Editing a two-helix minibinder against Flavobacterium SlyB

The target is the SlyB protein from Flavobacterium, or possibly one domain of it. The site is a long, mostly helical surface with many polar side chains, and the starting binder is a 68-residue minibinder that lays two helices against it. All structures and binding effects here are predicted by computer, and none is a laboratory measurement.

Target sequence: MKAHLLLLLLTIAPFAASAQFSSAQRQMNMSNNIVRQQNQMSLQIQRQQRDLANYSSMLATTENKLRTAEKKNEKLSRKLKEKQADLALKQERLSNLKNNNSPEKNITTAEKKTTEAEKKVRETNTKIQTTASQITALKSELEATKKEQEALKAKKEEKKRLKKEKKEAGE

Starting binder: SLQEEHKRLMRANQKVDEEIIDLELDGDPADAEELDRLKREDRQIQRQIQINNTAMFIAEEEAEAGAA

The predicted pose of the binder on its target:
Amino acid sequence: MKAHLLLLLLTIAPFAASAQFSSAQRQMNMSNNIVRQQNQMSLQIQRQQRDLANYSSMLATTENKLRTAEKKNEKLSRKLKEKQADLALKQERLSNLKNNNSPEKNITTAEKKTTEAEKKVRETNTKIQTTASQITALKSELEATKKEQEALKAKKEEKKRLKKEKKEAGE
Amino acid sequence: SLQEEHKRLMRANQKVDEEIIDLELDGDPADAEELDRLKREDRQIQRQIQINNTAMFIAEEEAEAGAA
Repeated sequence: MKAHLLLLLLTIAPFAASAQFSSAQRQMNMSNNIVRQQNQMSLQIQRQQRDLANYSSMLATTENKLRTAEKKNEKLSRKLKEKQADLALKQERLSNLKNNNSPEKNITTAEKKTTEAEKKVRETNTKIQTTASQITALKSELEATKKEQEALKAKKEEKKRLKKEKKEAGE
Repeated sequence: SLQEEHKRLMRANQKVDEEIIDLELDGDPADAEELDRLKREDRQIQRQIQINNTAMFIAEEEAEAGAA
């Protein structure tokens, strides 16, 4: 009789413990779901903050690159004026040598120097055209990045507004 | 402060970019190694700016959460 009482206590204790575990398990599962949902929102907010910081960094360094490219284009334009002036001087010297019936060696040398000056003008013009294309691309990149940043800011502010409304409604 | 570091990094980036353009405009082949060094430094500064900007945005969000 006492051994059967001990067996009954063992079988009753597991049932009572099982019911208590089932209720605790249900409450723990609800708490885990709430925590998991809060963690997913926190990760989403962190991702948005990282993306905003990345856009801000991209804008800042692209603006520096744009300023650098604009300075490069201004320096190239000044170099072009200098090389065009040099070409004009060499063309005038060549003309004078021909008009004075100078020795053919002197005319051939002046023709070579004039051709070299023409090449330098063309090379400088090519660099100006390349730099102008870079400036256009950088301005386009700035505008696109700024639009992406503003869109993300608007999305973040809308989420903040909706979160505030839910908090006030739940109180 | 993160704002002071940001200003320092942006000035450093601008200086390096200006040095790069000056060497590129001169076109001296003897400057090729210095130009490569400056371009590596420019990329390093840009990474530091990105790290500092991330820290600034995190600090701003923490301040806003504490104020609410």

Every edit is in the binder. Each round is compared with the parent sequence, meaning the best design so far. Edits arrive in groups, so the reasons offered for an outcome are inferences.

Round 1 is Met10Val/Asn13Ser, in the first helix. Met10 rests on the target's Ala60, and Asn13 hydrogen bonds to the target's Asn64. With these edits, the binder is predicted to bind less tightly. No reliable bound structure emerges, so the new contacts are unknown. Both replacements are shorter and may fall short of the target.

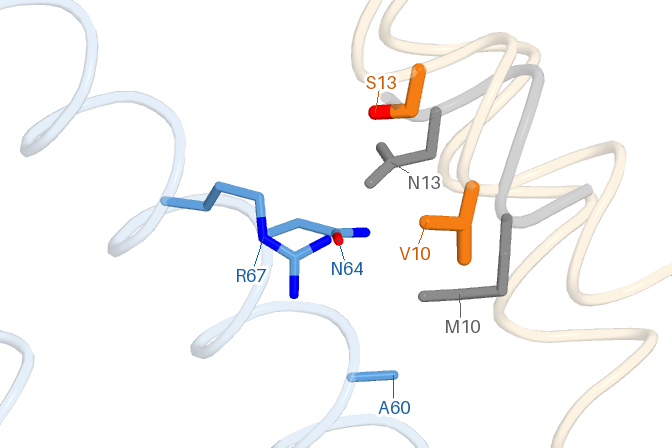
Met10Val/Asn13Ser near the target's Ala60, Asn64 and Arg67, with old side chains gray, new ones orange and target residues blue. Throughout, dashed lines are the polar contacts of just the one model drawn; some don't hold up in repeat predictions, and the text doesn't count them.

Round 2 tries Gln50Asp/Glu61Gln in the second helix. Gln50 hydrogen bonds to the target's Asn54, while Glu61 bonds to its Gln49 and forms a salt bridge with its Lys156. The pair may render the binder less potent than the parent sequence, going by the prediction. The variant cannot be placed confidently. Aspartate shortens the reach at 50 and glutamine removes the charge at 61, and either could contribute.

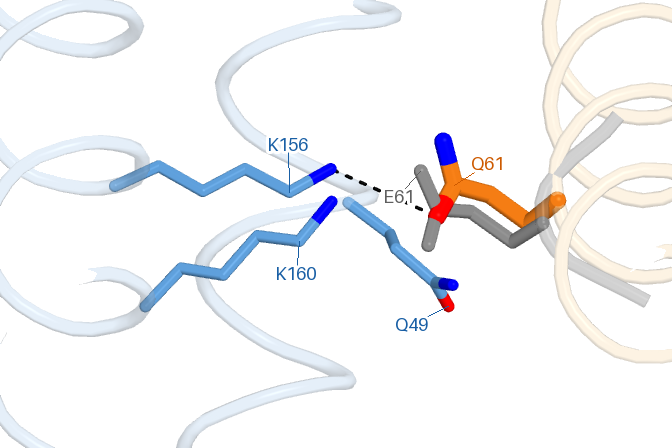
Glu61Gln with the target's Gln49, Lys156 and Lys160.

Round 3 is Asn13Pro/Ile21Val/Leu25Tyr. Asn13 bonds to the target's Asn64, Ile21 lies against its Thr68 and Lys72, and Leu25 against its Lys75 and Leu76. Against the parent sequence, this is predicted to leave a far poorer binder. The bound position is uncertain. Proline is the natural suspect, since it lacks the backbone NH that a helix needs.

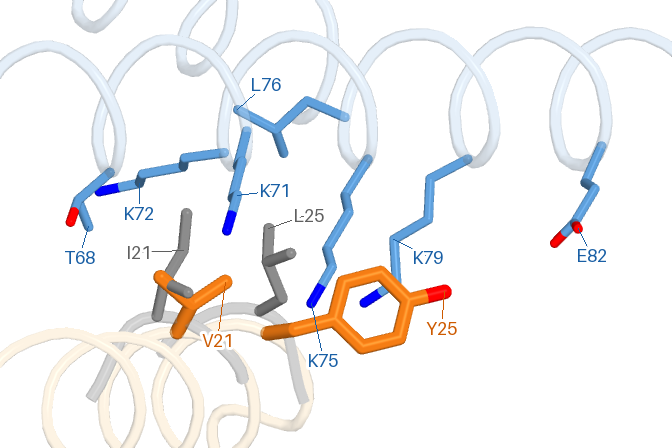
Leu25Tyr and Ile21Val laid onto the earlier design's pose, near the target's Thr68, Lys72, Lys75 and Leu76.

Round 4 combines Asn13Thr/Ile49Leu/Phe57Trp. Asn13 has its bond to the target's Asn64, Ile49 only grazes the target, and Phe57 covers the target's Leu52, Ala53 and Ser56. With these edits, modelled binding is much weaker. There is no dependable pose to inspect, but tryptophan may be too bulky for the patch that phenylalanine occupies.

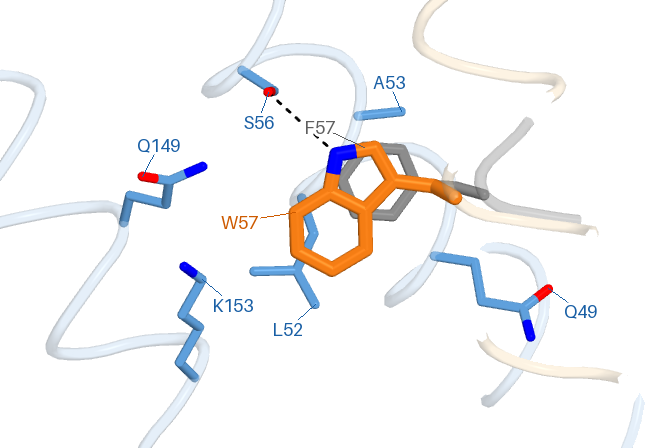
Phe57Trp with the target's Gln49, Leu52, Ala53 and Ser56.

Round 5 is His6Phe/Gln50Asn/Thr54Phe. His6 has no steady contact, Gln50 bonds to the target's Asn54 and touches its Ser57, and Thr54 just brushes its Arg50, Ala53 and Asn54. The prediction is that these edits may render the binder more potent, and they are carried into the new parent sequence. Phe6 now rests on the target's Ala60, Phe54 lies over its Gln49, Arg50 and Ala53, and Asn50 keeps the bond to its Asn54. Small alanines leave room for a ring on a helix surface, so the added burial is a plausible cause, though no edit is isolated.

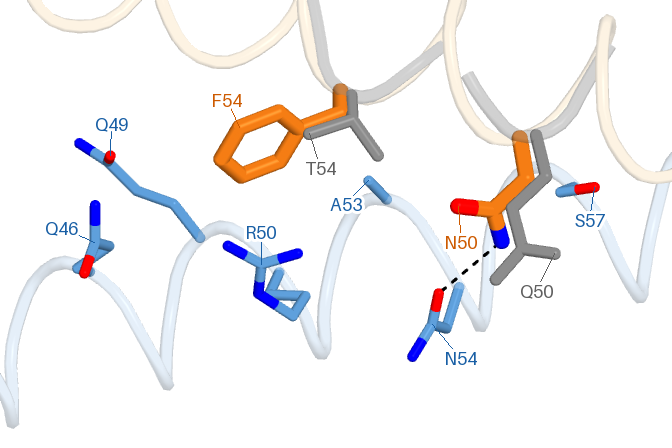
Thr54Phe and Gln50Asn with the target's Gln49, Arg50, Ala53 and Asn54.

Round 6 tests Glu18Ser/Phe57Asp. Glu18 forms a salt bridge with the target's Lys71, and Phe57 sits on the patch around the target's Leu52. Against the parent sequence, the result is predicted to be a far poorer binder. No trustworthy complex is obtained. Serine cannot form the salt bridge, and aspartate would put a charge where a nonpolar ring was buried.

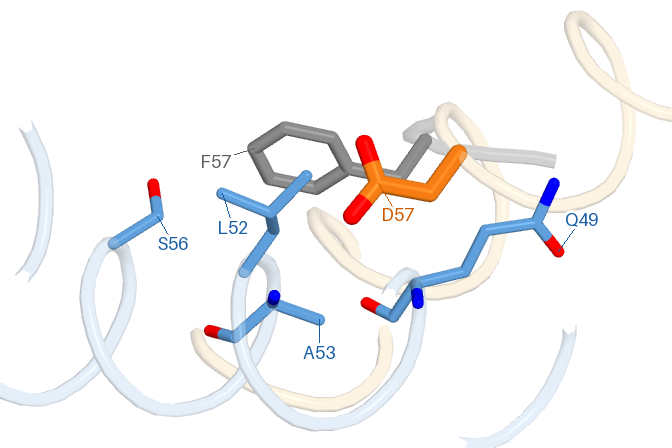
Phe57Asp laid onto the earlier design's pose, with the target's Leu52, Ala53 and Ser56.

Round 7 is Glu18Met/Glu64Leu. These glutamates pair with the target's Lys71 and Lys160, respectively. With both edits, the binder is expected to bind much less tightly. Its placement is unresolved, but trading acids for hydrophobic side chains probably gives up charge pairing at both ends of the interface.

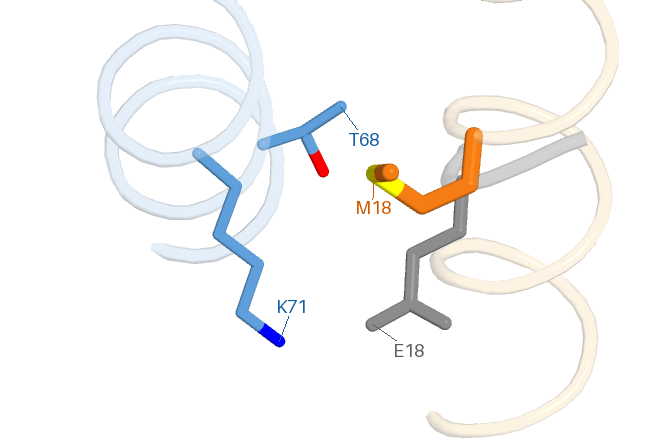
Glu18Met with the target's Thr68 and Lys71.

Round 8 brings Asn50Asp/Phe57Tyr. Asn50 bonds to the target's Asn54, and Phe57 covers its Leu52, Ala53 and Ser56. In the model, this may render the binder less potent than the parent sequence. Asp50 bonds to the target's Ser57 instead, while Tyr57 touches its Gln49 and Leu52 and bonds to its Lys156. Despite gains elsewhere, the binder's Glu24 loses its salt bridge to the target's Lys72, and the binder's Gln46 leaves the target's Thr61. Aspartate was also in round 2, and its inability to donate a side-chain hydrogen bond may be the trouble.

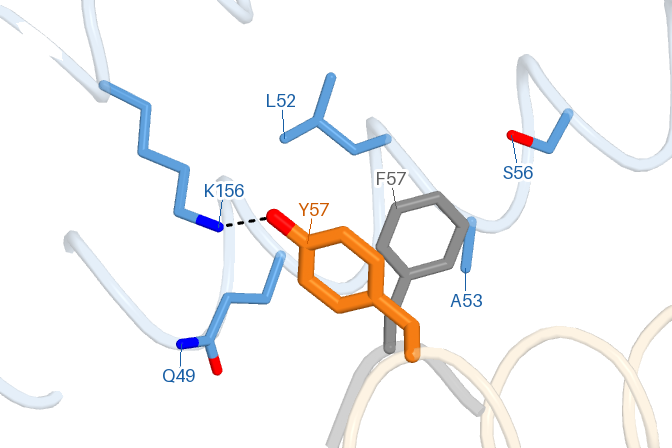
Phe57Tyr with the target's Gln49, Leu52 and Lys156.

Round 9 is Asp17Pro/Phe54Trp/Ile58Phe. Asp17 touches the target's Thr68, Phe54 lies over its Gln49, Arg50 and Ala53, and Ile58 hardly reaches its Gln49. Against the parent sequence, the set is predicted to give a far poorer binder. No convincing pose results. Proline may distort the first helix, and larger rings a turn apart may crowd the second.

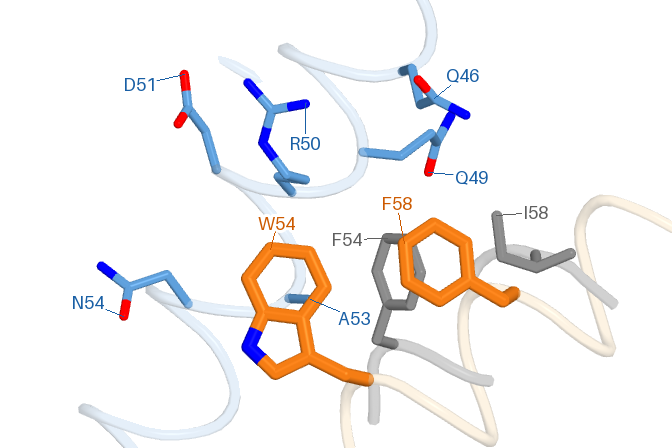
Phe54Trp and Ile58Phe with the target's Gln46, Gln49, Arg50 and Ala53.

Round 10 tries Ile21Tyr/Asn53Asp/Phe54Tyr. Ile21 contacts the target's Thr68 and Lys72, Asn53 touches its Ala53 and bonds to its Ser56, and Phe54 covers its Gln49, Arg50 and Ala53. With these edits, computed binding is much weaker. Without a reliable structure the cause stays open, though a bulky ring at 21 or a buried charge at 53 could be costly.

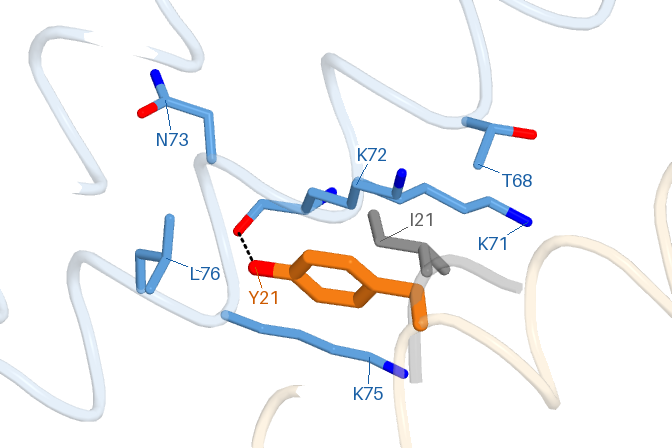
Ile21Tyr with the target's Thr68, Lys71 and Lys72.

Round 11 is Glu24Lys/Phe57Arg/Glu64Leu. The glutamates pair with the target's Lys72 and Lys160, and Phe57 covers the patch around its Leu52. These edits may render the binder far less potent, according to the prediction. The variant finds no well-defined position. It removes acids, adds positive charge against a lysine-rich surface and gives up the aromatic ring, all plausible penalties.

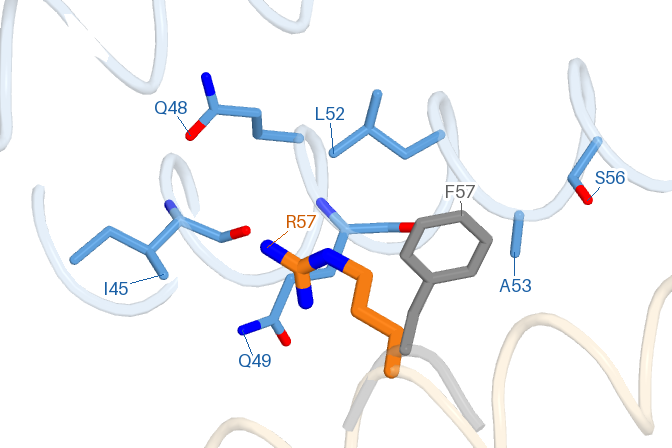
Phe57Arg laid onto the earlier design's pose, with the target's Gln49, Leu52, Ala53 and Ser56.

Round 12 pairs Asn13Leu/Glu61Ala. Asn13 bonds to the target's Asn64, and Glu61 touches its Gln49 and pairs with its Lys156. Against the parent sequence, binding is predicted to be about unchanged, and the edits are not kept. Leu13 rests on the target's Thr61, Ala61 still touches its Gln49, and the binder's Asp17 takes over bonding to its Asn64. Neither the Asn13 bond nor the Glu61 salt bridge seems essential, so their loss alone is a weak explanation for earlier rounds.

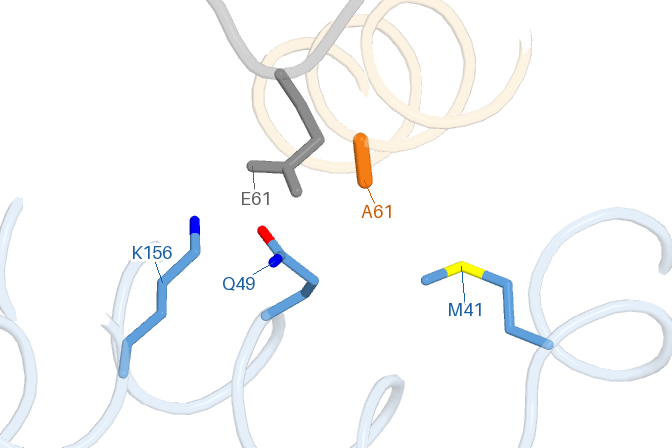
Glu61Ala with the target's Met41, Gln49 and Lys156.

Round 13 is Ile51Glu/Phe57Tyr. Ile51 makes no steady contact, and Phe57 covers the target's Leu52, Ala53 and Ser56. With these edits, the binder is predicted to bind more tightly, and both join the parent sequence. Glu51 forms a salt bridge with the target's Arg50. Tyr57 keeps the ring's contacts and adds the target's Gln49, including a hydrogen bond involving the backbone. The same tyrosine was in round 8, so the difference probably lies in gaining Glu51, keeping Asn50, or both.

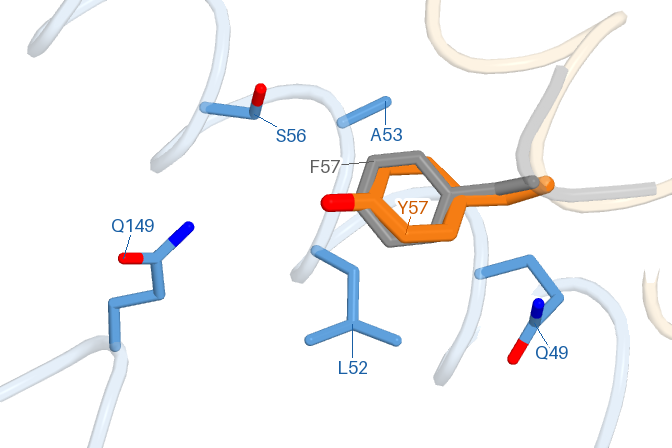
Phe57Tyr with the target's Gln49, Leu52, Ala53 and Ser56.

Round 14 tests Met10Glu/Asp42Glu/Tyr57Met. Met10 lies against the target's Ala60 and Asn64, Asp42 skims its Lys65, and Tyr57 spans its Gln49, Leu52, Ala53 and Ser56. Going by the model, this may render the binder far less potent than the parent sequence. No credible complex comes out. Glutamate is probably a poor cover for an alanine, and methionine lacks the flat face of a ring.

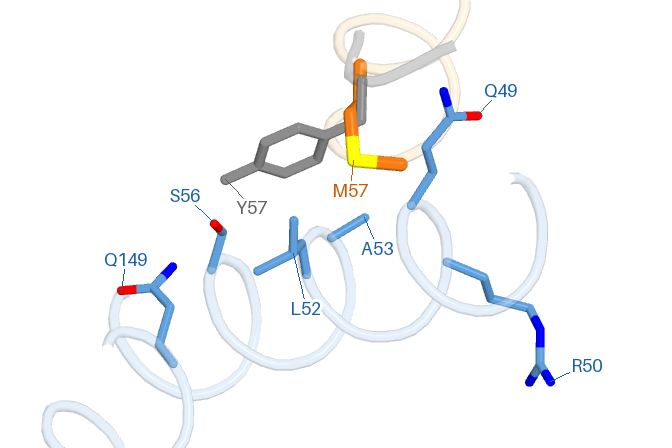
Tyr57Met with the target's Gln49, Leu52, Ala53 and Ser56.

Round 15 is Gln14Lys/Ile21Leu. Gln14 lightly touches the target's Asn64, Thr68 and Lys71, and Ile21 sits against its Thr68, Ala69 and Lys72. Against the parent sequence, the pair is predicted to make a better binder, and it is carried forward. Leu21 meets the same residues and Lys14 remains marginal, so the contacts do not explain the gain. Leucine does favor helices more than isoleucine, which might help.

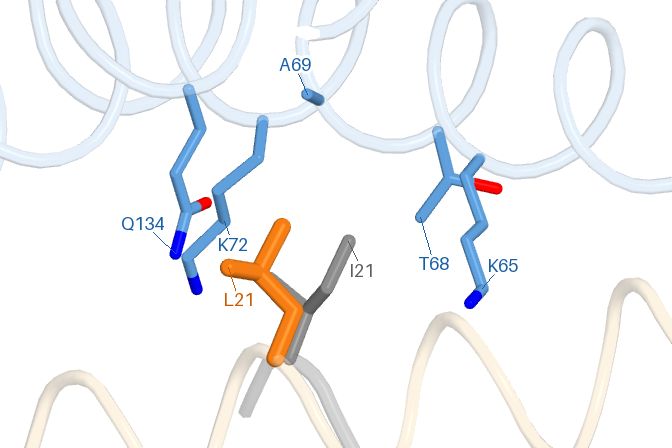
Ile21Leu with the target's Thr68, Ala69 and Lys72.

Round 16 combines Phe6Tyr/Leu21Gly/Ile58Val. Phe6 rests on the target's Ala60, Leu21 on its Thr68, Ala69 and Lys72, and Ile58 on its Met41, Gln46 and Gln49. With these edits, the binder is expected to bind less tightly. Tyr6 and Gly21 make only faint contact, and Val58 retains just the target's Gln49. The binder's Glu24 and Asp22 gain salt bridges to the target's Lys72 and Lys75, but these apparently do not repay the lost packing.

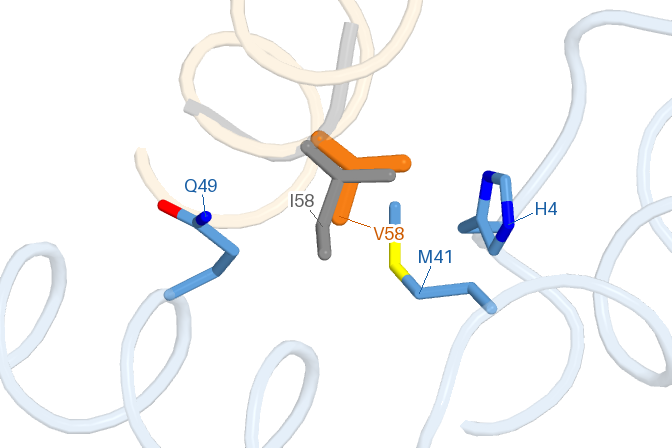
Ile58Val with the old binder laid onto the new pose, near the target's His4, Met41 and Gln49.

Round 17 is Asp17Ala/Glu51Ser. Asp17 lies against the target's Lys65 and Thr68, and Glu51 pairs with its Arg50. The prediction is that these edits may render the binder far less potent. Ala17 keeps only the target's Thr68, Ser51 has no steady partner, and the binder's Phe6, Met10 and Ile49 also lose contacts. Removing acids that face basic residues seems to loosen the wider interface.

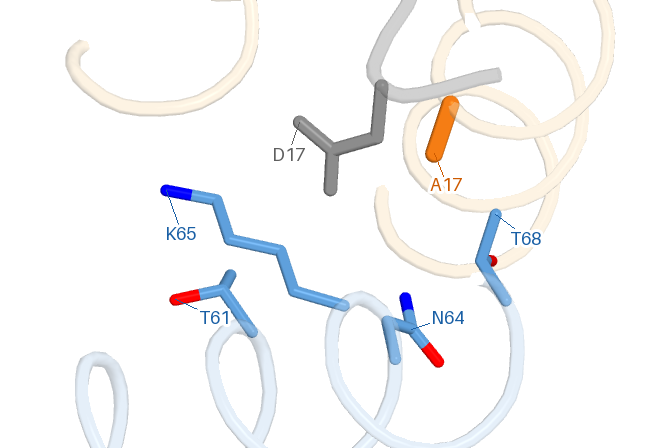
Asp17Ala with the target's Asn64, Lys65 and Thr68.

Round 18 tries Glu24His/Asn50Gln/Glu64Asp. Glu24 now only grazes the target's Gln134, Asn50 bonds to its Arg50, Asn54 and Ser57, and Glu64 pairs with its Lys160. Against the parent sequence, this is predicted to leave a poorer binder. His24 is marginal, Gln50 loses the hydrogen bonds, Asp64 has no steady contact, and Tyr57 loses its bond to the target's Gln49. Length seems to matter, with glutamine perhaps too long here and aspartate too short.

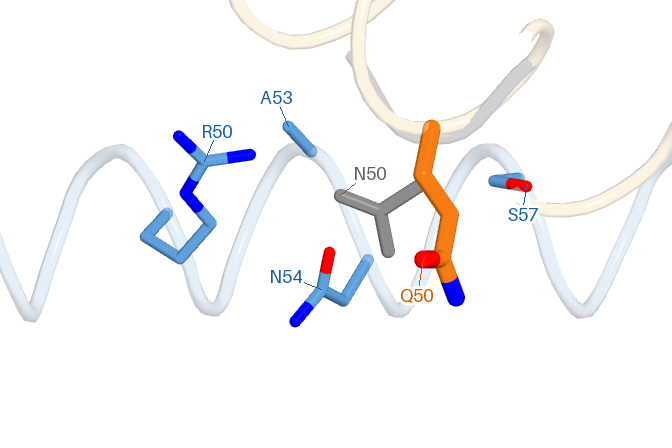
Asn50Gln with the target's Arg50, Ala53, Asn54 and Ser57.

The best design overall comes from round 15 and carries His6Phe/Gln14Lys/Ile21Leu/Gln50Asn/Ile51Glu/Thr54Phe/Phe57Tyr. It is predicted to bind far better than the starting binder, and its interface is modelled with confidence.

Final binder: SLQEEFKRLMRANKKVDEEILDLELDGDPADAEELDRLKREDRQIQRQINENNFAMYIAEEEAEAGAA

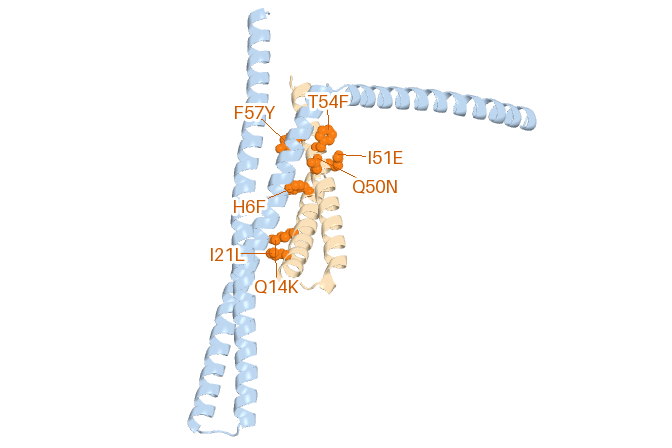
The final complex, with the target pale blue, the binder pale orange and side chains that differ from the start as orange spheres.

On the second helix, the predictions favor phenylalanine at 54 and tyrosine or phenylalanine at 57, covering the target's surface around Gln49 and Ala53, with isoleucine beside them at 58. They favor neutral asparagines at 50 and 53 for hydrogen bonds to the target's Asn54, Ser56 and Ser57. On the first helix, they favor Phe6 and Met10 over the target's Ala60, and leucine at 21 against its Thr68, Ala69 and Lys72.

Around this packing, the predictions favor acids facing the target's basic residues: Asp17 by Lys65, Glu18 with Lys71, Glu51 with Arg50 and Glu64 with Lys160. In the final model, the binder's Asp22 and Asp26 also pair with the target's Lys72 and Lys127. Binder positions 13 and 61 look more forgiving, at least of leucine and alanine together.

The changes to avoid, each seen only alongside other edits, are proline within a helix, tryptophan at 54 or 57, a nonaromatic residue at 57, aspartate at 50, much smaller or bulkier side chains at 21, and loss of the acids at 17, 18, 51 and 64.